# Shaping a nanobody against a Nitrospinota glycosyltransferase

A loop tyrosine sits at the heart of this site, with a second tyrosine and several helix lysines nearby. The target is a glycosyltransferase family 9 protein from a Nitrospinota bacterium, possibly just one domain of it. Every structure and binding effect here is computed, and none is measured.

Target sequence: MKLSWNDAAAEKVKTILNKLPYSYPRIAIHAGFGPSGKRGRKAIGVRSWPIDRFKETIVRLNKKTGASFILTGTAEEFTTNESITKGLKFPLLNLAGQTTIPELGALLKEMDMLISIDSSPAHIAAAVGTPLIVLWGPSIEAKMKPMSLNSSVVIINKNLPCSPCYETPRKDSCRNNICMKEIHVEEVVEAAIKLLKT

Starting nanobody: QVQLVESGGGSVQPGGSLRLSCVVSGYNFIVKASGWFRQVPGKGLEWVSGIKVKTGSTYYADSVKGRFTISQDNAKNTVYLQMNSLKPEDTAMYYCAATVVLLDGDSVDKYWGKGTQVTVSS

In silico complex, binder last:
């Protein structure tokens, strides 16, 4: 599927990105936050990866590559992204709640990579051809994984016995999404470096 | 080891033009991005322009937009900076930089040339 976007979205994205000096690589991060429907900003979804691991991934990638970072998300995810980036001194922007879908597509097209949980930004990145790492936990991979004809999609899936649990009662009773917690920072960093070599 | 060698600097009057070249050489590497920086003695390093090798996307500091053009010839591992409408404040040592992945490494590193002087004065 080819994602369509207009010149106005592209122009807005270029203006936003000019707030940071140009650097390579520019890495988009979509941490998300779940579960859907809960009030309270600290609810833990079964698809979530710990905030401290996102932060460590960002720190290690900046150290190994000099990357700048763009964090994506809904307006409700802005505070979570601030927690991930608190105290970091290198170039980054938190754009949660600040892009429409066409603008997100244009943004991701300007990125050198997206690192994301299993959520809609991963599918948009695949559609616009942005290299992508997806942290995969409870969802049915064969059914729901992002597909791209012209970019690399790396899915990190630990394939634990409890996963996938979507479309089962186990999803609703899960309190400690081990499928996500078995994904460690080092393997995400190694996957990112490997993608930069292609 | 990756090496960068700049050329094309010199003296020119205000309003004039210069074209800088930077040749990247070495073994076992991939260049992901190239760019130009400049430095006035006693001041910090200022980013000027950059280009992504794979896509050809170009980027410019506000101070040079419309006057400078970055380009590349990937067959020659060369990046260029066409500088038009030069002003005295463009006087600086210009450095080429390349962001490189070494095929046997686990990092992305920036390599620098030794610089080429550009002087704009009447």
């Amino acid at each position: 599927m080819k994602l369509s976007w207009n010149d106005a979205a592209a122009e807005k994205v270029k203006t936003i990105l000019n707030k940071l000096p140009y650097s390579y690589p520019r890495i988009a991060i979509h941490a998300g936050f779940g579960p859907s429907g809960k009030r309270g900003r600290k609810a833990i979804g079964v698809r979530s990866w710990p905030i401290d691991r996102f932060k460590e991934t960002i720190v290690r990638l900046n150290k190994k590559t000099g990357a700048s970072f763009i964090l994506t998300g809904t307006a409700e995810e802005f505070t979570t992204n601030e927690s991930i980036t608190k105290g970091l001194k290198f170039p980054l922007l938190n754009l949660a709640g600040q892009t429409t879908i066409p603008e997100l597509g244009a943004l991701l097209k300007e990125m050198d990579m997206l690192i994301s949980i299993d959520s809609s930004p991963a599918h948009i990145a695949a559609a616009v051809g942005t290299p992508l790492i997806v942290l995969w936990g409870p969802s049915i991979e064969a059914k729901m994984k992002p597909m791209s004809l012209n970019s690399s999609v790396v899915i990190i899936n630990k394939n634990l016995p409890c996963s996938p649990c979507y479309e089962t009662p186990r999803k609703d009773s899960c309190r400690n999404n081990i499928c996500m917690k078995e994904i460690h920072v080092e393997e995400v960093v190694e996957a990112a470096i490997k993608l930069l070599k292609t | 080891q990756v090496q960068l060698v700049e050329s094309g600097g010199g003296s020119v009057q205000p309003g004039g033009s210069l074209r800088l070249s930077c040749v990247v050489s070495g073994y076992n590497f991939i260049v992901k991005a190239s760019g130009w920086f400049r430095q006035v003695p006693g001041k910090g390093l200022e980013w000027v322009s950059g280009i992504k090798v794979k896509t050809g996307s170009t980027y410019y500091a506000d101070s040079v937009k419309g006057r400078f053009t970055i380009s590349q010839d990937n067959a020659k591992n060369t990046v260029y900076l066409q500088m038009n409408s030069l002003k005295p404040e463009d006087t600086a040592m210009y450095y080429c930089a390349a962001t490189v992945v070494l095929l046997d490494g686990d990092s992305v590193d920036k390599y620098w040339g030794k610089g080429t002087q550009v002087t704009v004065s009447s």

Numbering runs sequentially along each chain, without an antibody scheme. Each trial changes the nanobody and is compared with the best design so far.

## Trial 1: K32→V and S107→D

Q: In CDR1, K32 packs on target Y24 and hydrogen-bonds to the backbone of L196 and T198. In CDR3, S107 rests against target K64. How do valine and aspartate fare in their places?

A: The variant is far less likely to bind, by the model, and has no reliable pose. Valine cannot make lysine's side-chain hydrogen bonds, though either swap could be responsible.

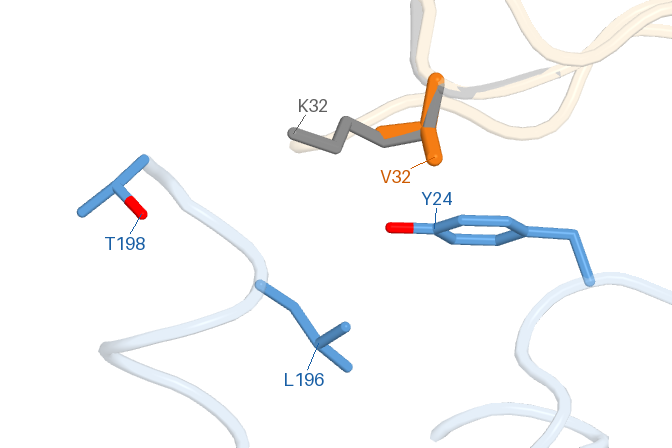
K32→V, overlaid on the earlier pose near target Y24, L196 and T198, with the old side chain gray, the new one orange and target residues blue. Dashes in these pictures mark polar contacts in a single prediction; some don't hold up in repeat predictions, and the text doesn't count them.

## Trial 2: Y59→F and V108→Q

Q: Y59 in CDR2 touches target Y22 and hydrogen-bonds to E110. V108 in CDR3 packs on target T65 and L196 and bonds backbone to backbone with K64. What do phenylalanine and glutamine do here?

A: Together they are predicted to destabilize the complex greatly, leaving the pose uncertain. Losing a hydroxyl could matter, as could putting a polar amide against a leucine.

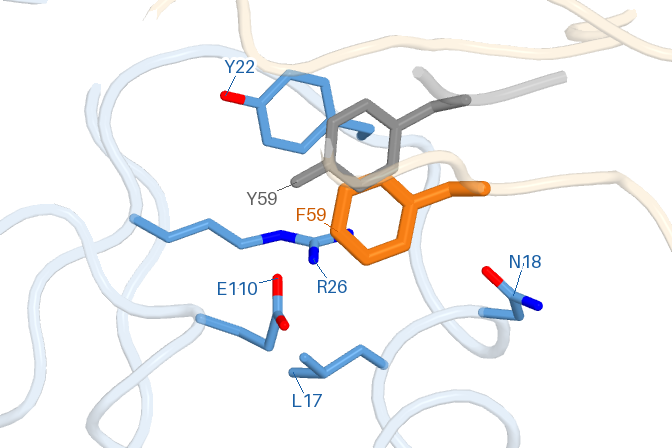
Y59→F beside target Y22, R26 and E110.

## Trial 3: D106→L and V108→A

Q: CDR3's D106 forms a salt bridge with target K64, and V108 lies against T65 and L196. What follows from leucine and alanine?

A: By the model, this design is much less likely to bind. No dependable pose emerges. The swaps remove both a charge and some nonpolar bulk, and their effects cannot be separated.

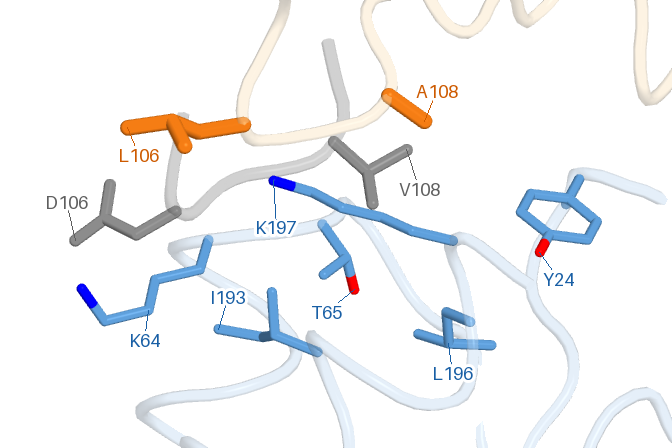
D106→L and V108→A near target K64, T65 and L196.

## Trial 4: K32→Y

Q: K32 lies along target Y24 and reaches the backbone of L196 and T198. How does tyrosine compare?

A: This single swap is predicted to destabilize the complex severely, and the model cannot place the nanobody with confidence. Lysine's flexible chain and charged tip probably suit the target's terminal backbone in a way that neither tyrosine nor valine can copy.

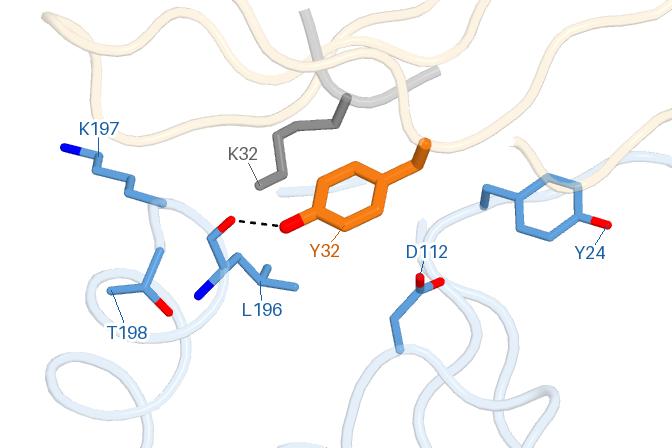
K32→Y among target Y24, L196 and T198.

## Trial 5: V108→I

Q: What happens when V108, against target T65 and L196, grows into isoleucine?

A: Predicted stability is about the same, so valine stays. I108 packs on target Y24, T65, L196 and K197, but the backbone bond to K64 is gone. The wider packing may offset that loss.

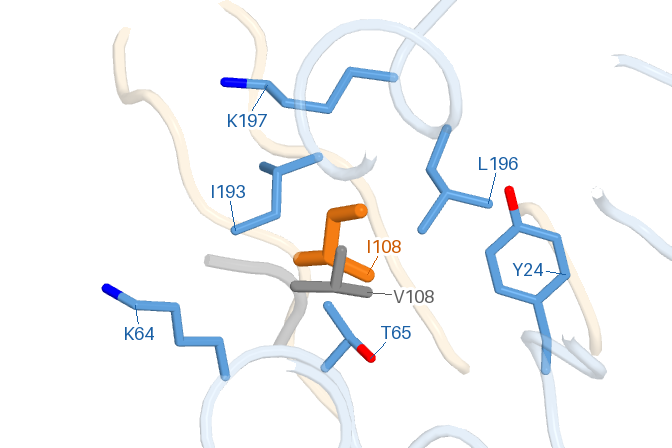
V108→I near target Y24, T65, L196 and K197.

## Trial 6: T99→V

Q: T99 in CDR3 packs on target Y24. Does trading its hydroxyl for a methyl matter?

A: The design is about as likely to bind, by the model, and the swap is not kept. The similarly shaped valine still touches Y24, which suggests that the hydroxyl contributes little.

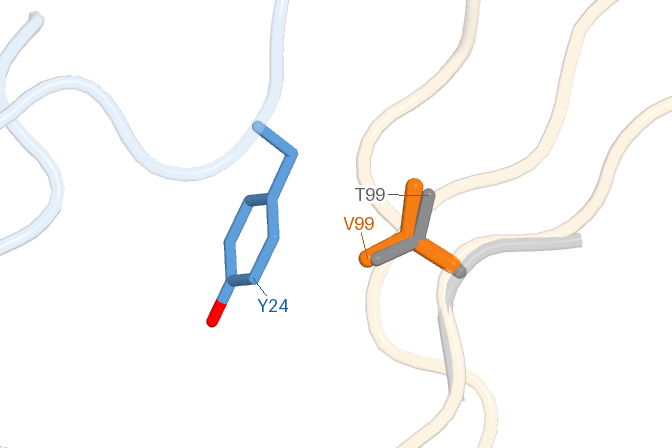
T99→V next to target Y24.

## Trial 7: V101→Y and V108→A

Q: In CDR3, V101 leans on target K197, and V108 on T65 and L196. How does enlarging the first and shrinking the second work out?

A: The pair is predicted to destabilize the complex, and its pose is unreliable. Tyrosine might crowd the loop, or alanine might leave a gap.

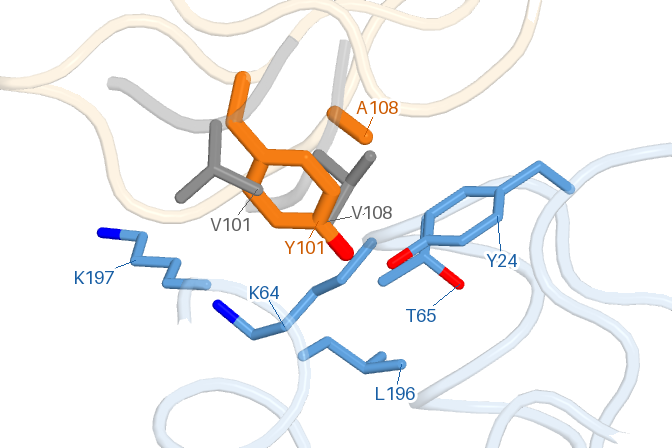
V101→Y and V108→A near target T65, L196 and K197.

## Trial 8: V31→I and D109→Y

Q: Neither V31 in CDR1 nor D109 in CDR3 touches the target consistently. What do isoleucine and tyrosine change?

A: The nanobody becomes far less likely to bind, by the model, with no trustworthy pose. The contacts do not explain this, though altered loop shapes are one possibility.

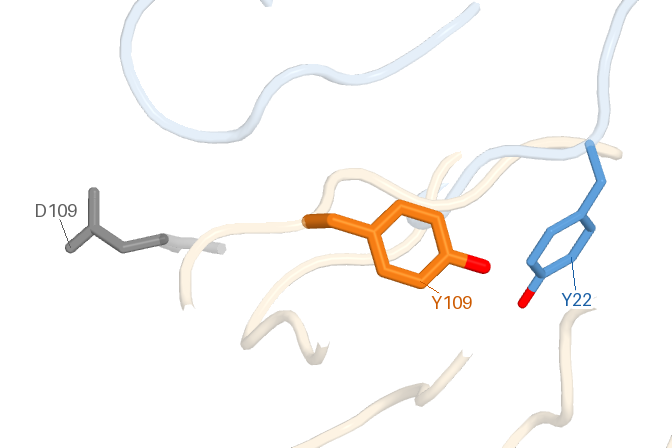
D109→Y, overlaid on the earlier pose, with target Y22.

## Trial 9: K54→R

Q: K54 in CDR2 also lacks a lasting target contact. What does arginine do there?

A: It is predicted to stabilize the complex greatly, and this becomes the best design so far. R54 hydrogen-bonds to the backbone of target M111 and G129 and packs on P131. Its broad, flat tip can probably bridge carbonyls that lysine cannot.

Nearby, the nanobody's I51 gains a backbone bond to target Y22, and its K52 switches from the backbone of target E110 to that of S23. V108 now touches target Y24.

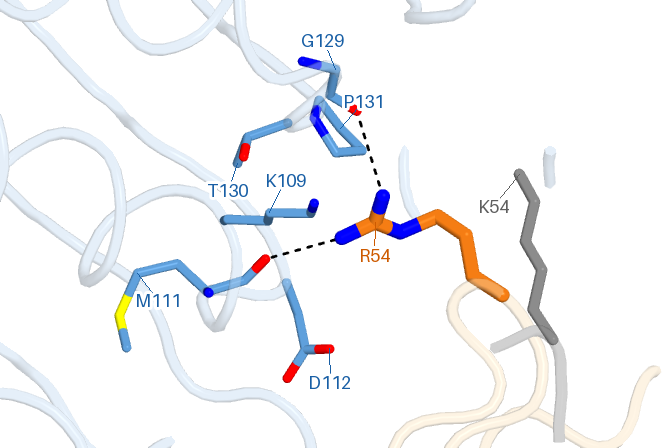
K54→R beside target M111, G129 and P131.

## Trial 10: D106→G and V108→P

Q: D106 pairs with target K64, while V108 bonds to that residue's backbone and packs on Y24 and T65. How do glycine and proline fare?

A: A large destabilization is predicted. G106 only grazes target K197, and P108 touches Y24 and L196. Glycine has no charge and proline no backbone NH, so both links to K64 disappear, which may explain the result.

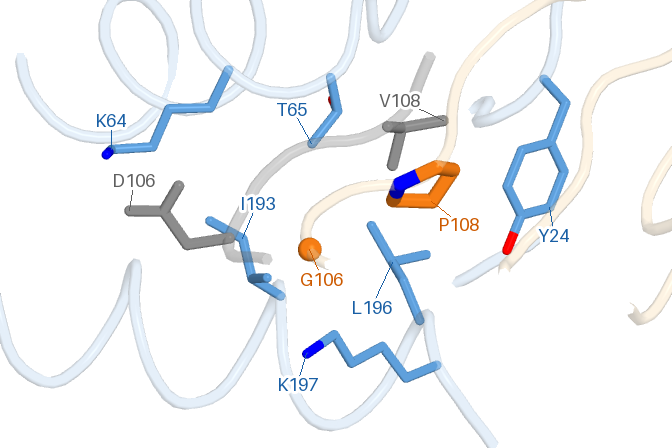
D106→G and V108→P near target Y24, K64, L196 and K197.

## Trial 11: G105→T and D106→G

Q: The backbone of CDR3's G105 bonds to target K197, next to D106's salt bridge with K64. What comes of threonine and glycine?

A: By the model, the variant is much less likely to bind. T105 holds no steady contact, G106 just brushes target K197, and V108 loses its bond to K64. Moving the glycine may reshape the loop, and the lost charge could also count.

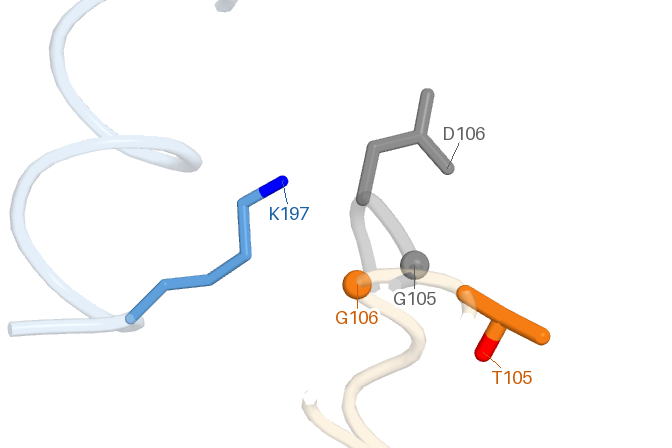
G105→T and D106→G near target K197, with the old binder overlaid on the new pose.

## Trial 12: K52→R

Q: K52 in CDR2 packs on target Y22, bonds to the S23 backbone and forms a salt bridge with D112, close to the positive R26. How does arginine compare?

A: Predicted stability hardly moves, and lysine stays. R52 keeps those contacts, adding a hydrogen bond to target Y22 and packing on Y24, while Y59 bonds to target R26. The shared positive charge may be what matters most.

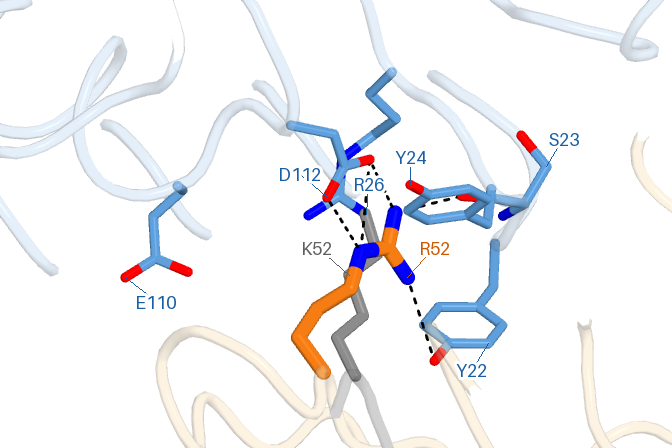
K52→R among target Y22, S23, Y24, R26 and D112.

## Trial 13: N28→T and V108→P

Q: N28 in CDR1 has no regular target contact, while V108 meets target Y24, T65 and K64. What do threonine and proline bring?

A: They are predicted to destabilize the complex sharply. T28 stays clear of the target, and P108 keeps only Y24. I51 and K52 also lose their bonds to target Y22 and S23, suggesting that the wider interface shifts.

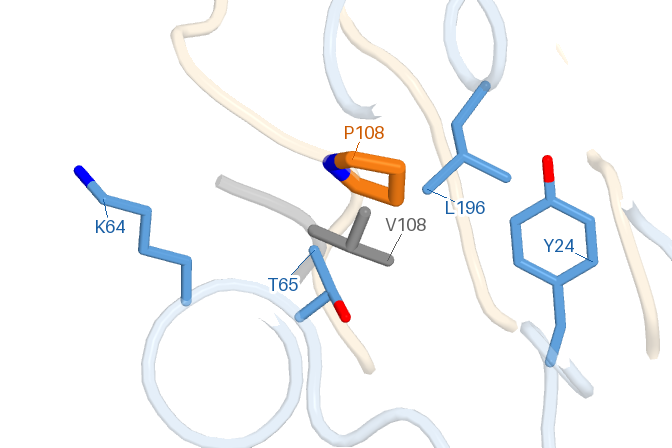
V108→P near target Y24, K64 and T65.

## Trial 14: K52→R and T99→Y

Q: K52 meets target Y22, S23 and D112, and T99 touches Y24. What happens with arginine and tyrosine together?

A: The design is more likely to bind, by the model, and both swaps join the best design so far. Y99 spreads across target Y22, S23 and Y24, while R52 keeps the D112 salt bridge and bonds to Y22. Arginine alone changed little, so the ring's broader coverage probably helps, though it may need R52 alongside.

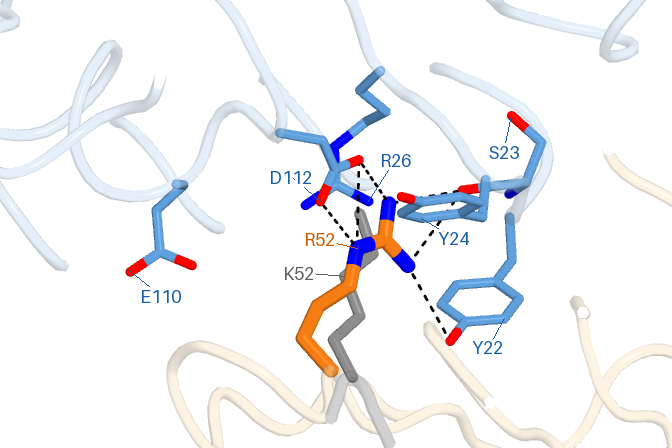
K52→R beside target Y22, S23, Y24 and D112.

## Trial 15: N28→T and V108→P

Q: N28 is still away from the target, and V108 still meets target Y24, T65 and K64. How does this pair fare with R52 and Y99 present?

A: This time predicted stability is roughly unchanged, and neither swap is kept. P108 packs on target Y24, T65 and L196, and S107 now bonds to the K64 backbone. That substitute bond, with R52 and Y99 holding the tyrosine loop, may let the interface accommodate proline.

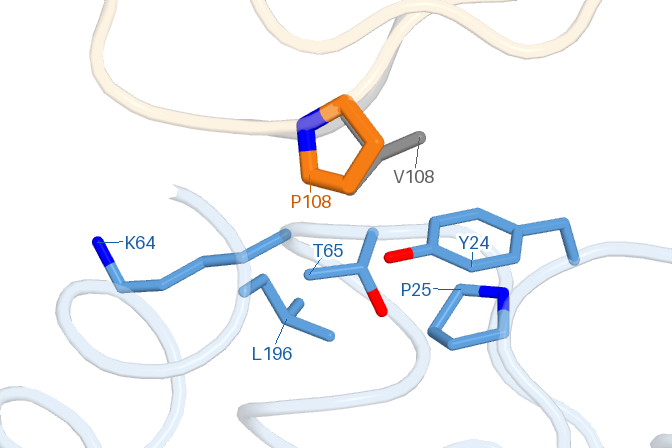
V108→P beside target Y24, K64, T65 and L196.

## Trial 16: V108→P

Q: What does proline alone do in place of V108, against target Y24, T65 and K64?

A: The nanobody is about as likely to bind, by the model, so valine remains. P108 again packs on target Y24, T65 and L196, with S107 bonding to K64. N28→T therefore seems to matter little in this setting.

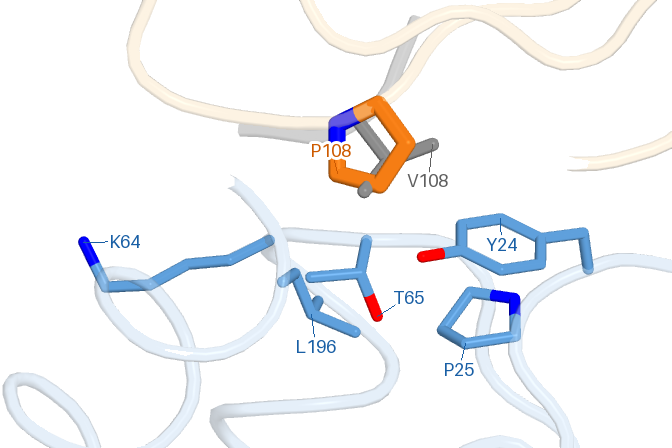
V108→P with target Y24, K64, T65 and L196.

## The resulting design

The overall best comes from trial 14 and carries K52→R, K54→R and T99→Y. By the model, it is far more likely to bind than the start, and its interface is confidently placed.

Final sequence: QVQLVESGGGSVQPGGSLRLSCVVSGYNFIVKASGWFRQVPGKGLEWVSGIRVRTGSTYYADSVKGRFTISQDNAKNTVYLQMNSLKPEDTAMYYCAAYVVLLDGDSVDKYWGKGTQVTVSS

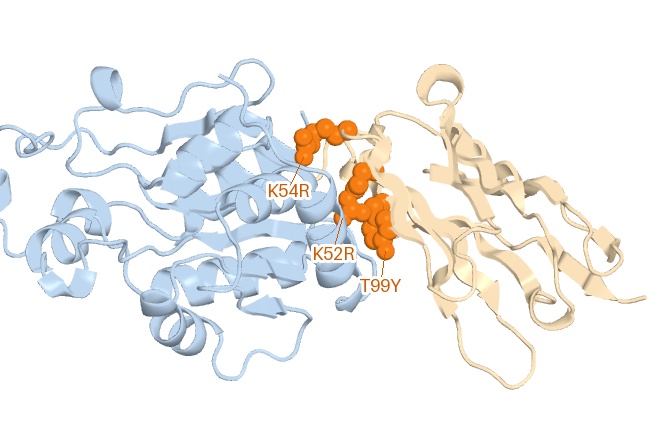
The final complex, with the target pale blue, the nanobody pale orange and the changed side chains as orange spheres.

## What this target wants

The predictions favor broad coverage of the target's Y22–Y24 loop, with tyrosine at nanobody position 99 and a positive side chain at 52 facing target D112. The clearest gain comes from arginine at 54, which reaches the backbone of target M111 and G129. They also favor lysine at 32, lying on target Y24 and bonding to the backbone of L196 and T198.

Along CDR3, the predictions favor keeping backbone bonds to target K197 and K64, with valine or isoleucine at 108. Proline there is tolerated only in designs carrying R52 and Y99.

Avoid tyrosine at 32, and be wary of changing Y59, V101, G105 or D106. The evidence for these last positions comes only from paired swaps, and D106's salt bridge is not among the final contacts.